A binder at this site has to pair with an exposed strand and cover hydrophobic side chains that lie among acidic and basic ones, without leaving buried polar groups unsatisfied. The target is an archaeal DNA repair protein, or possibly one domain of it.

Target sequence: MKLKTLEMSFKSTKEFKENILCTRGFFATKFNEYVQLHNHNTDKFVYGYPTIQYKVVGKRPLILGINEGIDVLKEIFDDFDSVRLGETEYEIIQRSMTIKNQEFGLSDKIYFYEFLTPWLPLNQENHEKFMQLKTLEEQKEMLRRILTGNLLSMSKGLGYTVPDRIKCDLDVRVTNSEYKDVNFLSFYGGFMANFCIPDYMGIGKSTAMGRGTVRKIRVYRDN

Starting minibinder, 65 residues: MRLSFGPSPSEARRALREGDEFRVAFVVPFAARRPRGLAAFLSQFSPEERREILEAAAEVLRRNR

In silico complex, binder last:
């Protein structure tokens, strides 16, 4: 399937220091008529894949638009000259809109991904099941099945029917440093799959807030 | 606590025995990204097993070109 995306990013005279919550706070407040910009609760209450997702790439805010989110970002693109992130005002000296039409879905090729932000695969129920498994192999297999489910859920939210079996495997490690929440394990690392995902899309929980953001990696040298 | 979930020598050996080319090929790119590198991971295998792992990885690369 071809998937159209819009990446909106900004450059200021100084380095951005704030987190994704500050970016959402600014845009959701300034452009409060667009519910898509304030989609934190949308992940809880509706089916679908978030059409606006907040990211930080190369220390710069990036807002990803998909489907109806593309039109929202186009409408607001020229309607601000500065952003207030937390208590810091940033003058925008350059802003860009990059529209891409990229392959999404099952592929004959194997793609390798890294998580740019922690992956949150476990809800409360699955966290309890995960902690009760007796071996690391069983725990890894549960994570692999959840990863497959994340790709299927994303596909369903985008209206893509996966035509054959997804093959994937992963190499991840536990991290709790970002949230400091003992009930919700998060993971860094990477995975591979016969499934094409445009860069900066998220999987797992809290994708609208930049969690589980993936990027293709190059695993072979040019030599 | 640092729990890691990735390819292991026992998993790779099982994949070799079962002829699971996909799982054998997975080992190389992720072992190469580990702090100790691919050579340290491969040192746990016989010369024959190393050759089979590397050939499977090369086949995946050829198919992805």

None of these binders has been made or assayed, so all structures and binding outcomes are computed. Each candidate is built on the incumbent, the best design so far, and compared with it. Residues belong to the binder unless marked as the target's.

With p.Glu11Trp + p.Asn64Ile, the modelled complex seems more loosely bound. In the incumbent, Glu11 in helix 1 forms a salt bridge with target Lys140, while Asn64 in helix 4 rests against target Lys109 and Ile110 and hydrogen-bonds to the latter's backbone. Isoleucine's side chain cannot make that bond, but the candidate has no reliable placement, so the cause stays open.

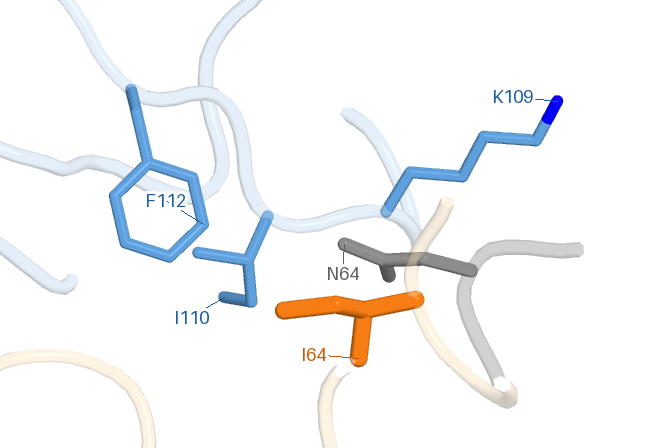
Binder edit p.Asn64Ile, with the old side chain gray, the new one orange, and target Lys109, Ile110 and Phe112 blue. These views use one predicted model apiece and draw its polar contacts as dashes; some don't hold up in repeat predictions, and the text doesn't count them.

The candidate p.Leu3Val + p.Phe5Tyr + p.Pro29Thr is worth a look, because it greatly improves predicted binding. In strand 1, Tyr5 keeps phenylalanine's pocket among target Phe130, Leu136, Gln139, Lys140, Leu143 and Phe187, adding packing against target Val172 and a hydrogen bond to target Gln139. Val3 preserves backbone pairing with target Val174, and Thr29 in helix 2 still meets target Phe112. The tyrosine hydroxyl plausibly suits this partly polar pocket, though no edit is isolated. All three enter the incumbent.

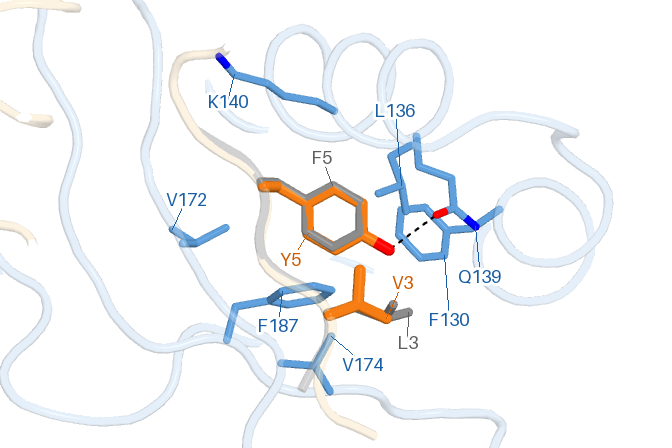
Edits p.Phe5Tyr + p.Leu3Val, with target residues including Phe130, Gln139, Val172 and Val174.

The p.Ser4Trp + p.Phe30Tyr + p.Arg33Trp combination severely compromises predicted affinity. Trp4 lies against target Arg173, which serine only grazes. In helix 2, Tyr30 adds hydrogen bonds to the backbone of target Tyr113 and Phe191, and Trp33 keeps arginine's contact with target Ile217. Elsewhere, Phe22 loses target Ala193 and Arg23 loses its bond to the backbone of target Cys168, suggesting that the extra bulk unseats the helix.

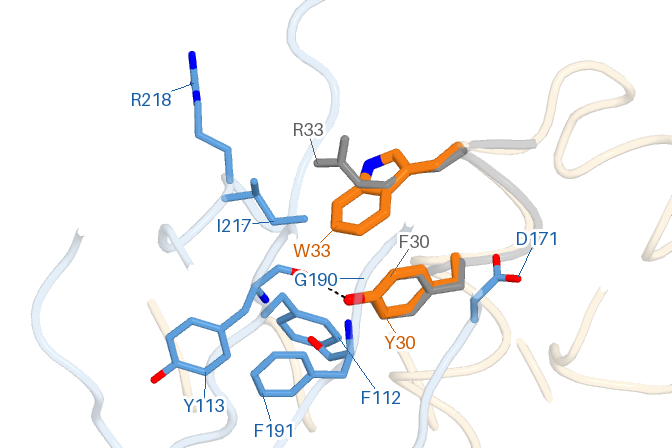
Edits p.Phe30Tyr + p.Arg33Trp, with target residues including Tyr113, Phe191 and Ile217.

Think of p.Arg33Val as a large downgrade to predicted binding. Arginine reaches target Ile217, whereas valine finds no lasting partner. Arg23 also loses its bond to target Cys168 and sits near the like charge of target Lys140. Valine's short reach and poor helix propensity may both matter.

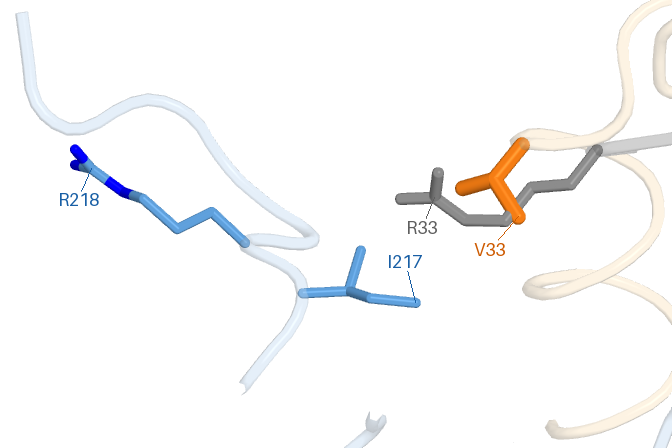
Edit p.Arg33Val, with target Ile217 and Arg218.

The p.Tyr5Glu + p.Gly6Trp + p.Arg34Tyr candidate is predicted to be a far worse binder than the incumbent. It puts a carboxylate in place of the pocket's ring, enlarges a loop glycine whose backbone bonds to target Lys140, and removes the charge that pairs with target Asp171. Any of these could hurt, and no dependable bound structure emerges to separate them.

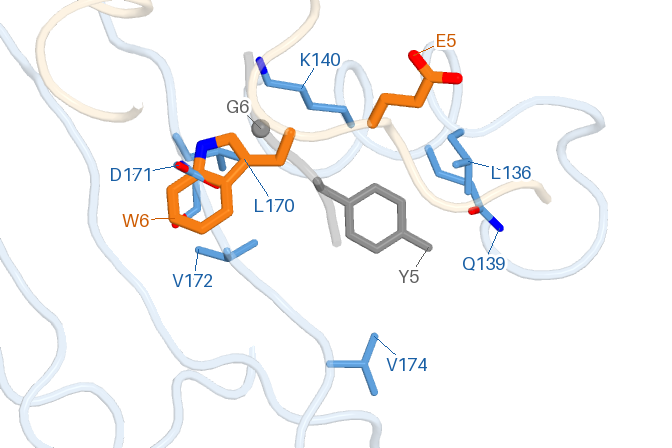
Edits p.Tyr5Glu + p.Gly6Trp laid onto the earlier design's pose, with target residues including Leu136, Gln139 and Lys140.

With p.Glu11Leu, the modelled complex seems more tightly bound. Leucine gives up the salt bridge to target Lys140 and only brushes that residue and target Asp169, while Gly6 loses its backbone bond to the same lysine. These contacts do not explain the gain, although removing an acid near target Asp169 or stabilizing helix 1 might. Leu11 is carried forward.

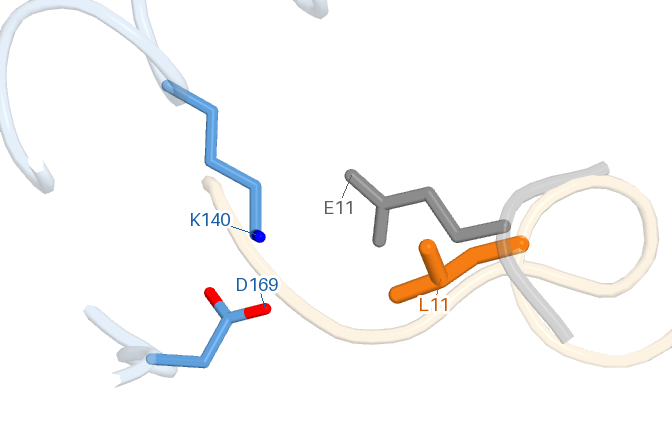
Edit p.Glu11Leu, with target Lys140 and Asp169.

The pair p.Arg2Met + p.Thr29Lys merits a look, because it badly impairs predicted binding. Met2 removes a like charge near target Arg173 but makes no lasting contact. Lys29 touches target Phe112 and Val219, as threonine does in the incumbent, yet the binder shifts: Val3 unpairs from target Val174, and Tyr5 loses target Phe130 and Leu136. A long, charged side chain may fit poorly on the hydrophobic patch under position 29.

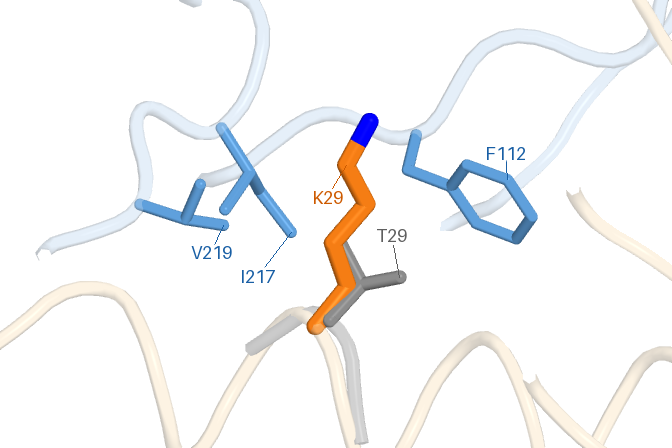
Edit p.Thr29Lys, the old binder laid onto the new pose, with target Phe112, Ile217 and Val219.

The p.Arg14Asn + p.Phe22Leu + p.Arg23Gln combination sharply compromises expected affinity. In the incumbent, Arg14 and Arg23 form salt bridges with target Glu137 and Asp169 respectively, and Phe22 in helix 2 covers target Ile110, Lys167, Cys168, Met192 and Ala193. Neutral amides and a smaller hydrophobe probably weaken these anchors, though the candidate cannot be placed with confidence.

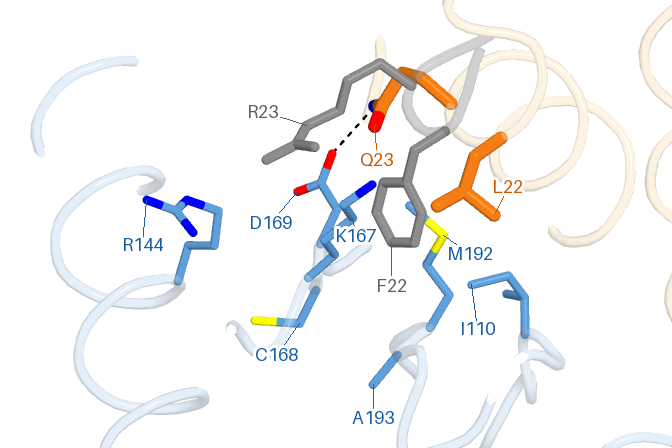
Edits p.Phe22Leu + p.Arg23Gln, with target residues including Ile110, Asp169 and Met192.

Think of p.Arg65Asp as a roughly neutral edit for predicted binding. The C-terminal residue trades packing against target Tyr220 for a salt bridge with target Arg221, apparently an even exchange. The incumbent keeps Arg65.

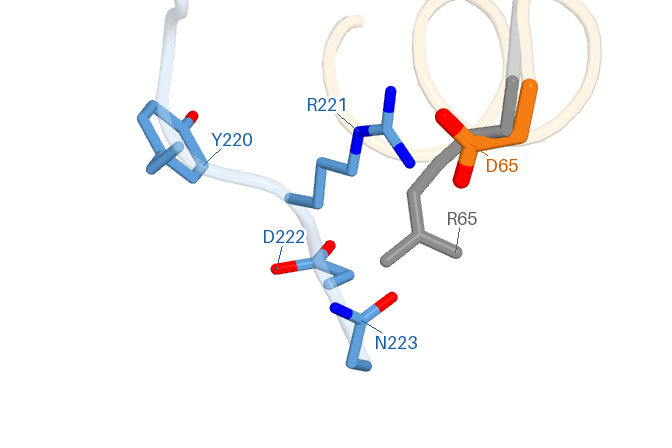
Edit p.Arg65Asp, with target Tyr220, Arg221, Asp222 and Asn223.

The p.Arg2Glu + p.Ala58Gly candidate is predicted to be a better binder than the incumbent. Just ahead of strand 1, Glu2 lies against target Arg173, where arginine brought a like charge. Position 58 in helix 4 has no persistent target contact either way. Relief of repulsion is a reasonable inference, but the edits are not separated, and both are carried forward.

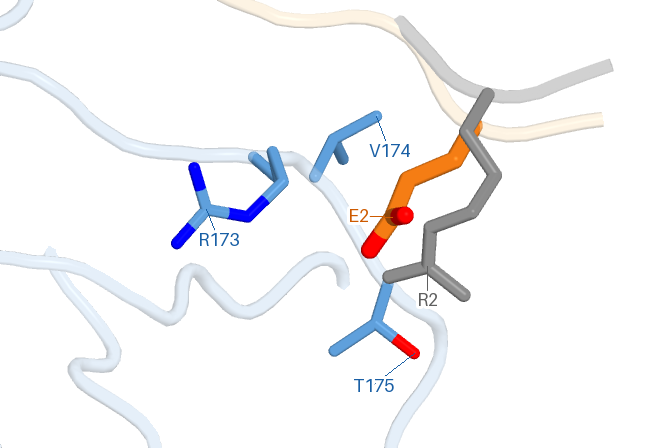
Edit p.Arg2Glu, with target Arg173, Val174 and Thr175.

With p.Tyr5Phe + p.Asn64Gly, the modelled complex seems far more loosely bound. Phe5 fills the same pocket without the hydrogen bond to target Gln139. Gly64 merely grazes target Val219, giving up asparagine's packing and its bonds to target Ile110 and Tyr220, and the binder shifts. Lost polar contacts at either position could be responsible.

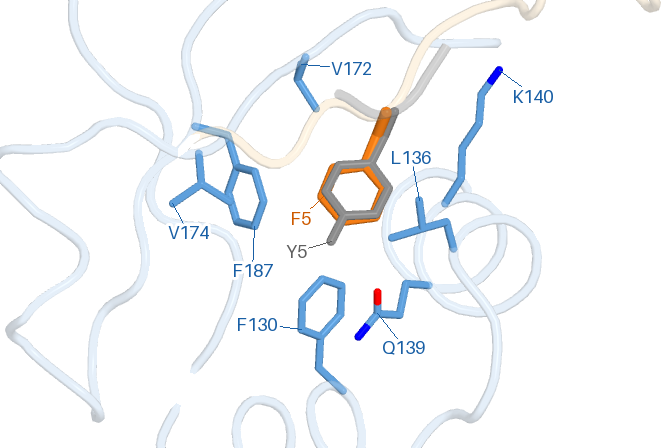
Edit p.Tyr5Phe, with target residues including Phe130, Gln139 and Phe187.

The set p.Glu2Trp + p.Phe22Met + p.Arg34Lys deserves a look, because it greatly impairs computed binding. The binder docks differently, with Trp2 against target Pro118 and Tyr188 instead of target Arg173. Met22 retains target Ile110 and Met192 but loses the ring's other partners. Lys34, though still positive, no longer pairs with target Asp171. The rearrangement obscures which loss is cause and which is consequence.

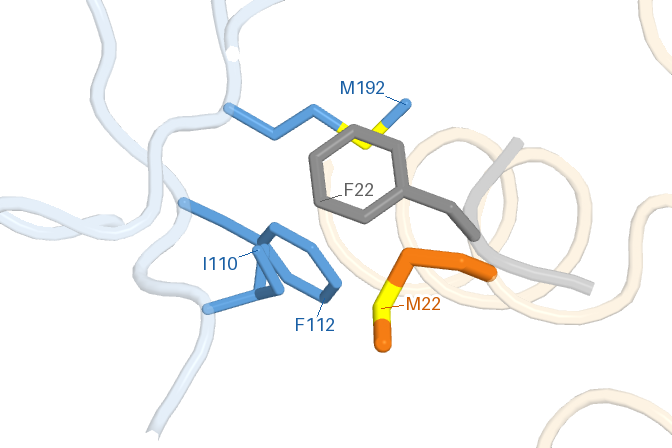
Edit p.Phe22Met, the old binder laid onto the new pose, with target Ile110, Phe112 and Met192.

The p.Pro7Lys + p.Phe30Tyr pair heavily compromises predicted affinity. In the loop after strand 1, Lys7 keeps proline's contact with target Asp171 but brings positive charge near target Arg173. The binder shifts, and Tyr30 leaves target Asp171, Phe191 and Met192 for target Gly189 and Ile217. Repulsion, a looser loop or a poorly accommodated hydroxyl could each contribute.

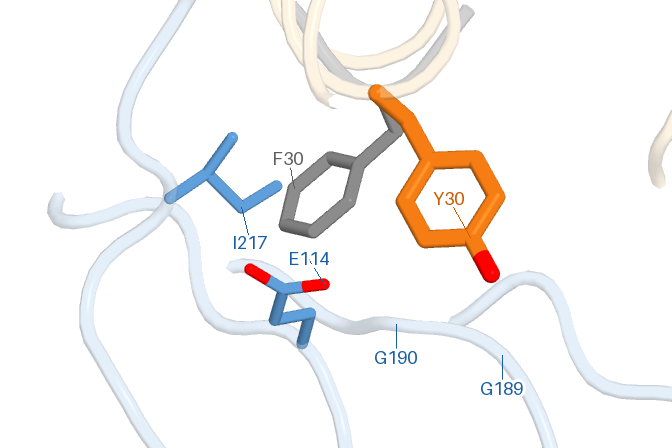
Edit p.Phe30Tyr, the old binder laid onto the new pose, with target Glu114, Gly189, Gly190 and Ile217.

Think of p.Ser4Gln + p.Arg34Asn + p.Asn64Phe as a major downgrade to predicted binding. Ser4 has little contact to lose, but Asn34 cannot form the loop's salt bridge to target Asp171, and Phe64 lacks the amide that bonds to target Ile110 and Tyr220. These are plausible causes only, as the bound arrangement is uncertain.

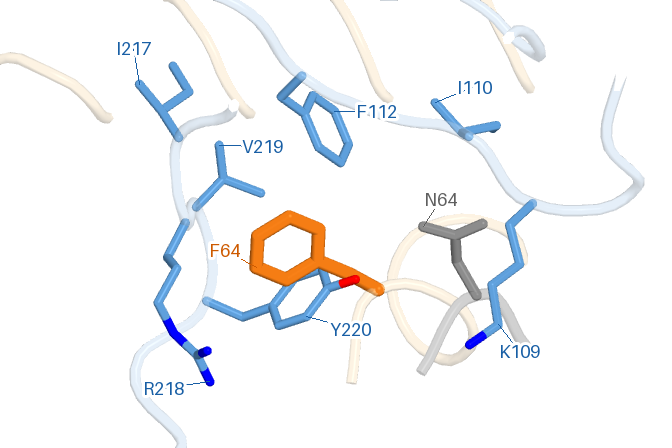
Edit p.Asn64Phe laid onto the earlier design's pose, with target residues including Lys109, Ile110 and Tyr220.

The p.Phe22Leu + p.Ala25Leu + p.Phe26Asp candidate is expected to bind far worse than the incumbent. Phe26 in helix 2 ordinarily covers target Lys140, Asp169, Leu170, Asp171 and Met192. In the shifted complex, Asp26 instead touches target Ile110 and pairs with target Arg221, Leu22 has no stable partner, and position 25 remains marginal. Losing both rings and offering an acid to an acidic stretch probably displaces the helix.

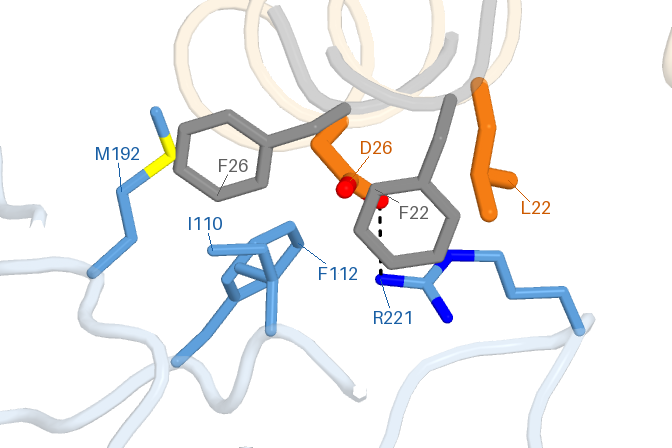
Edits p.Phe26Asp + p.Phe22Leu, the old binder laid onto the new pose, with target Ile110, Phe112, Met192 and Arg221.

The best design overall carries p.Arg2Glu + p.Leu3Val + p.Phe5Tyr + p.Glu11Leu + p.Pro29Thr + p.Ala58Gly. Its interface is confidently modelled, and its predicted binding is far better than that of the starting design.

Final sequence: MEVSYGPSPSLARRALREGDEFRVAFVVTFAARRPRGLAAFLSQFSPEERREILEAAGEVLRRNR

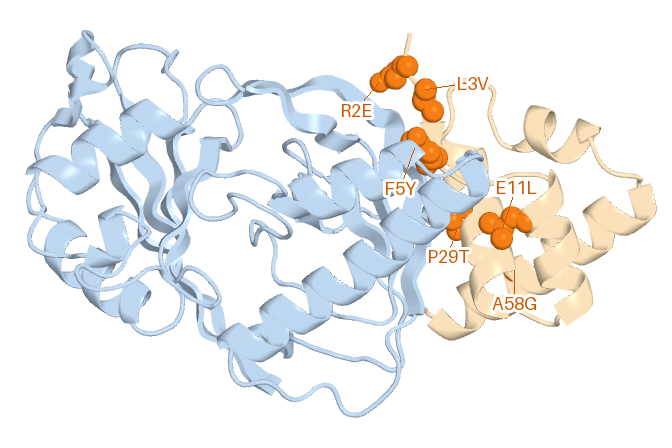
The whole final complex, target pale blue and binder pale orange, with side chains that differ from the start as orange spheres.

The predictions favor a binder whose strand pairs with target Val172 and Val174 and sets Tyr5 in the pocket beside target Gln139. Along helix 2 they favor phenylalanines at 22, 26 and 30, a compact Thr29 and the long side chain of Arg33. Around that core, arginines at 14, 23 and 34 meet target acids, and Asn64 supplies hydrogen bonds. Leucine is preferred to glutamate at 11, glutamate appears to suit position 2, and position 65 accepts either charge.

Apart from the results at 11, 33 and 65, these preferences rest on combined edits. With that caution, the predictions argue against removing the aromatic rings, placing tyrosine at 30 or lysine at 7 or 29, putting acids at 5 or 26, shortening Arg33, and giving up the salt-bridging arginines or the amide at 64.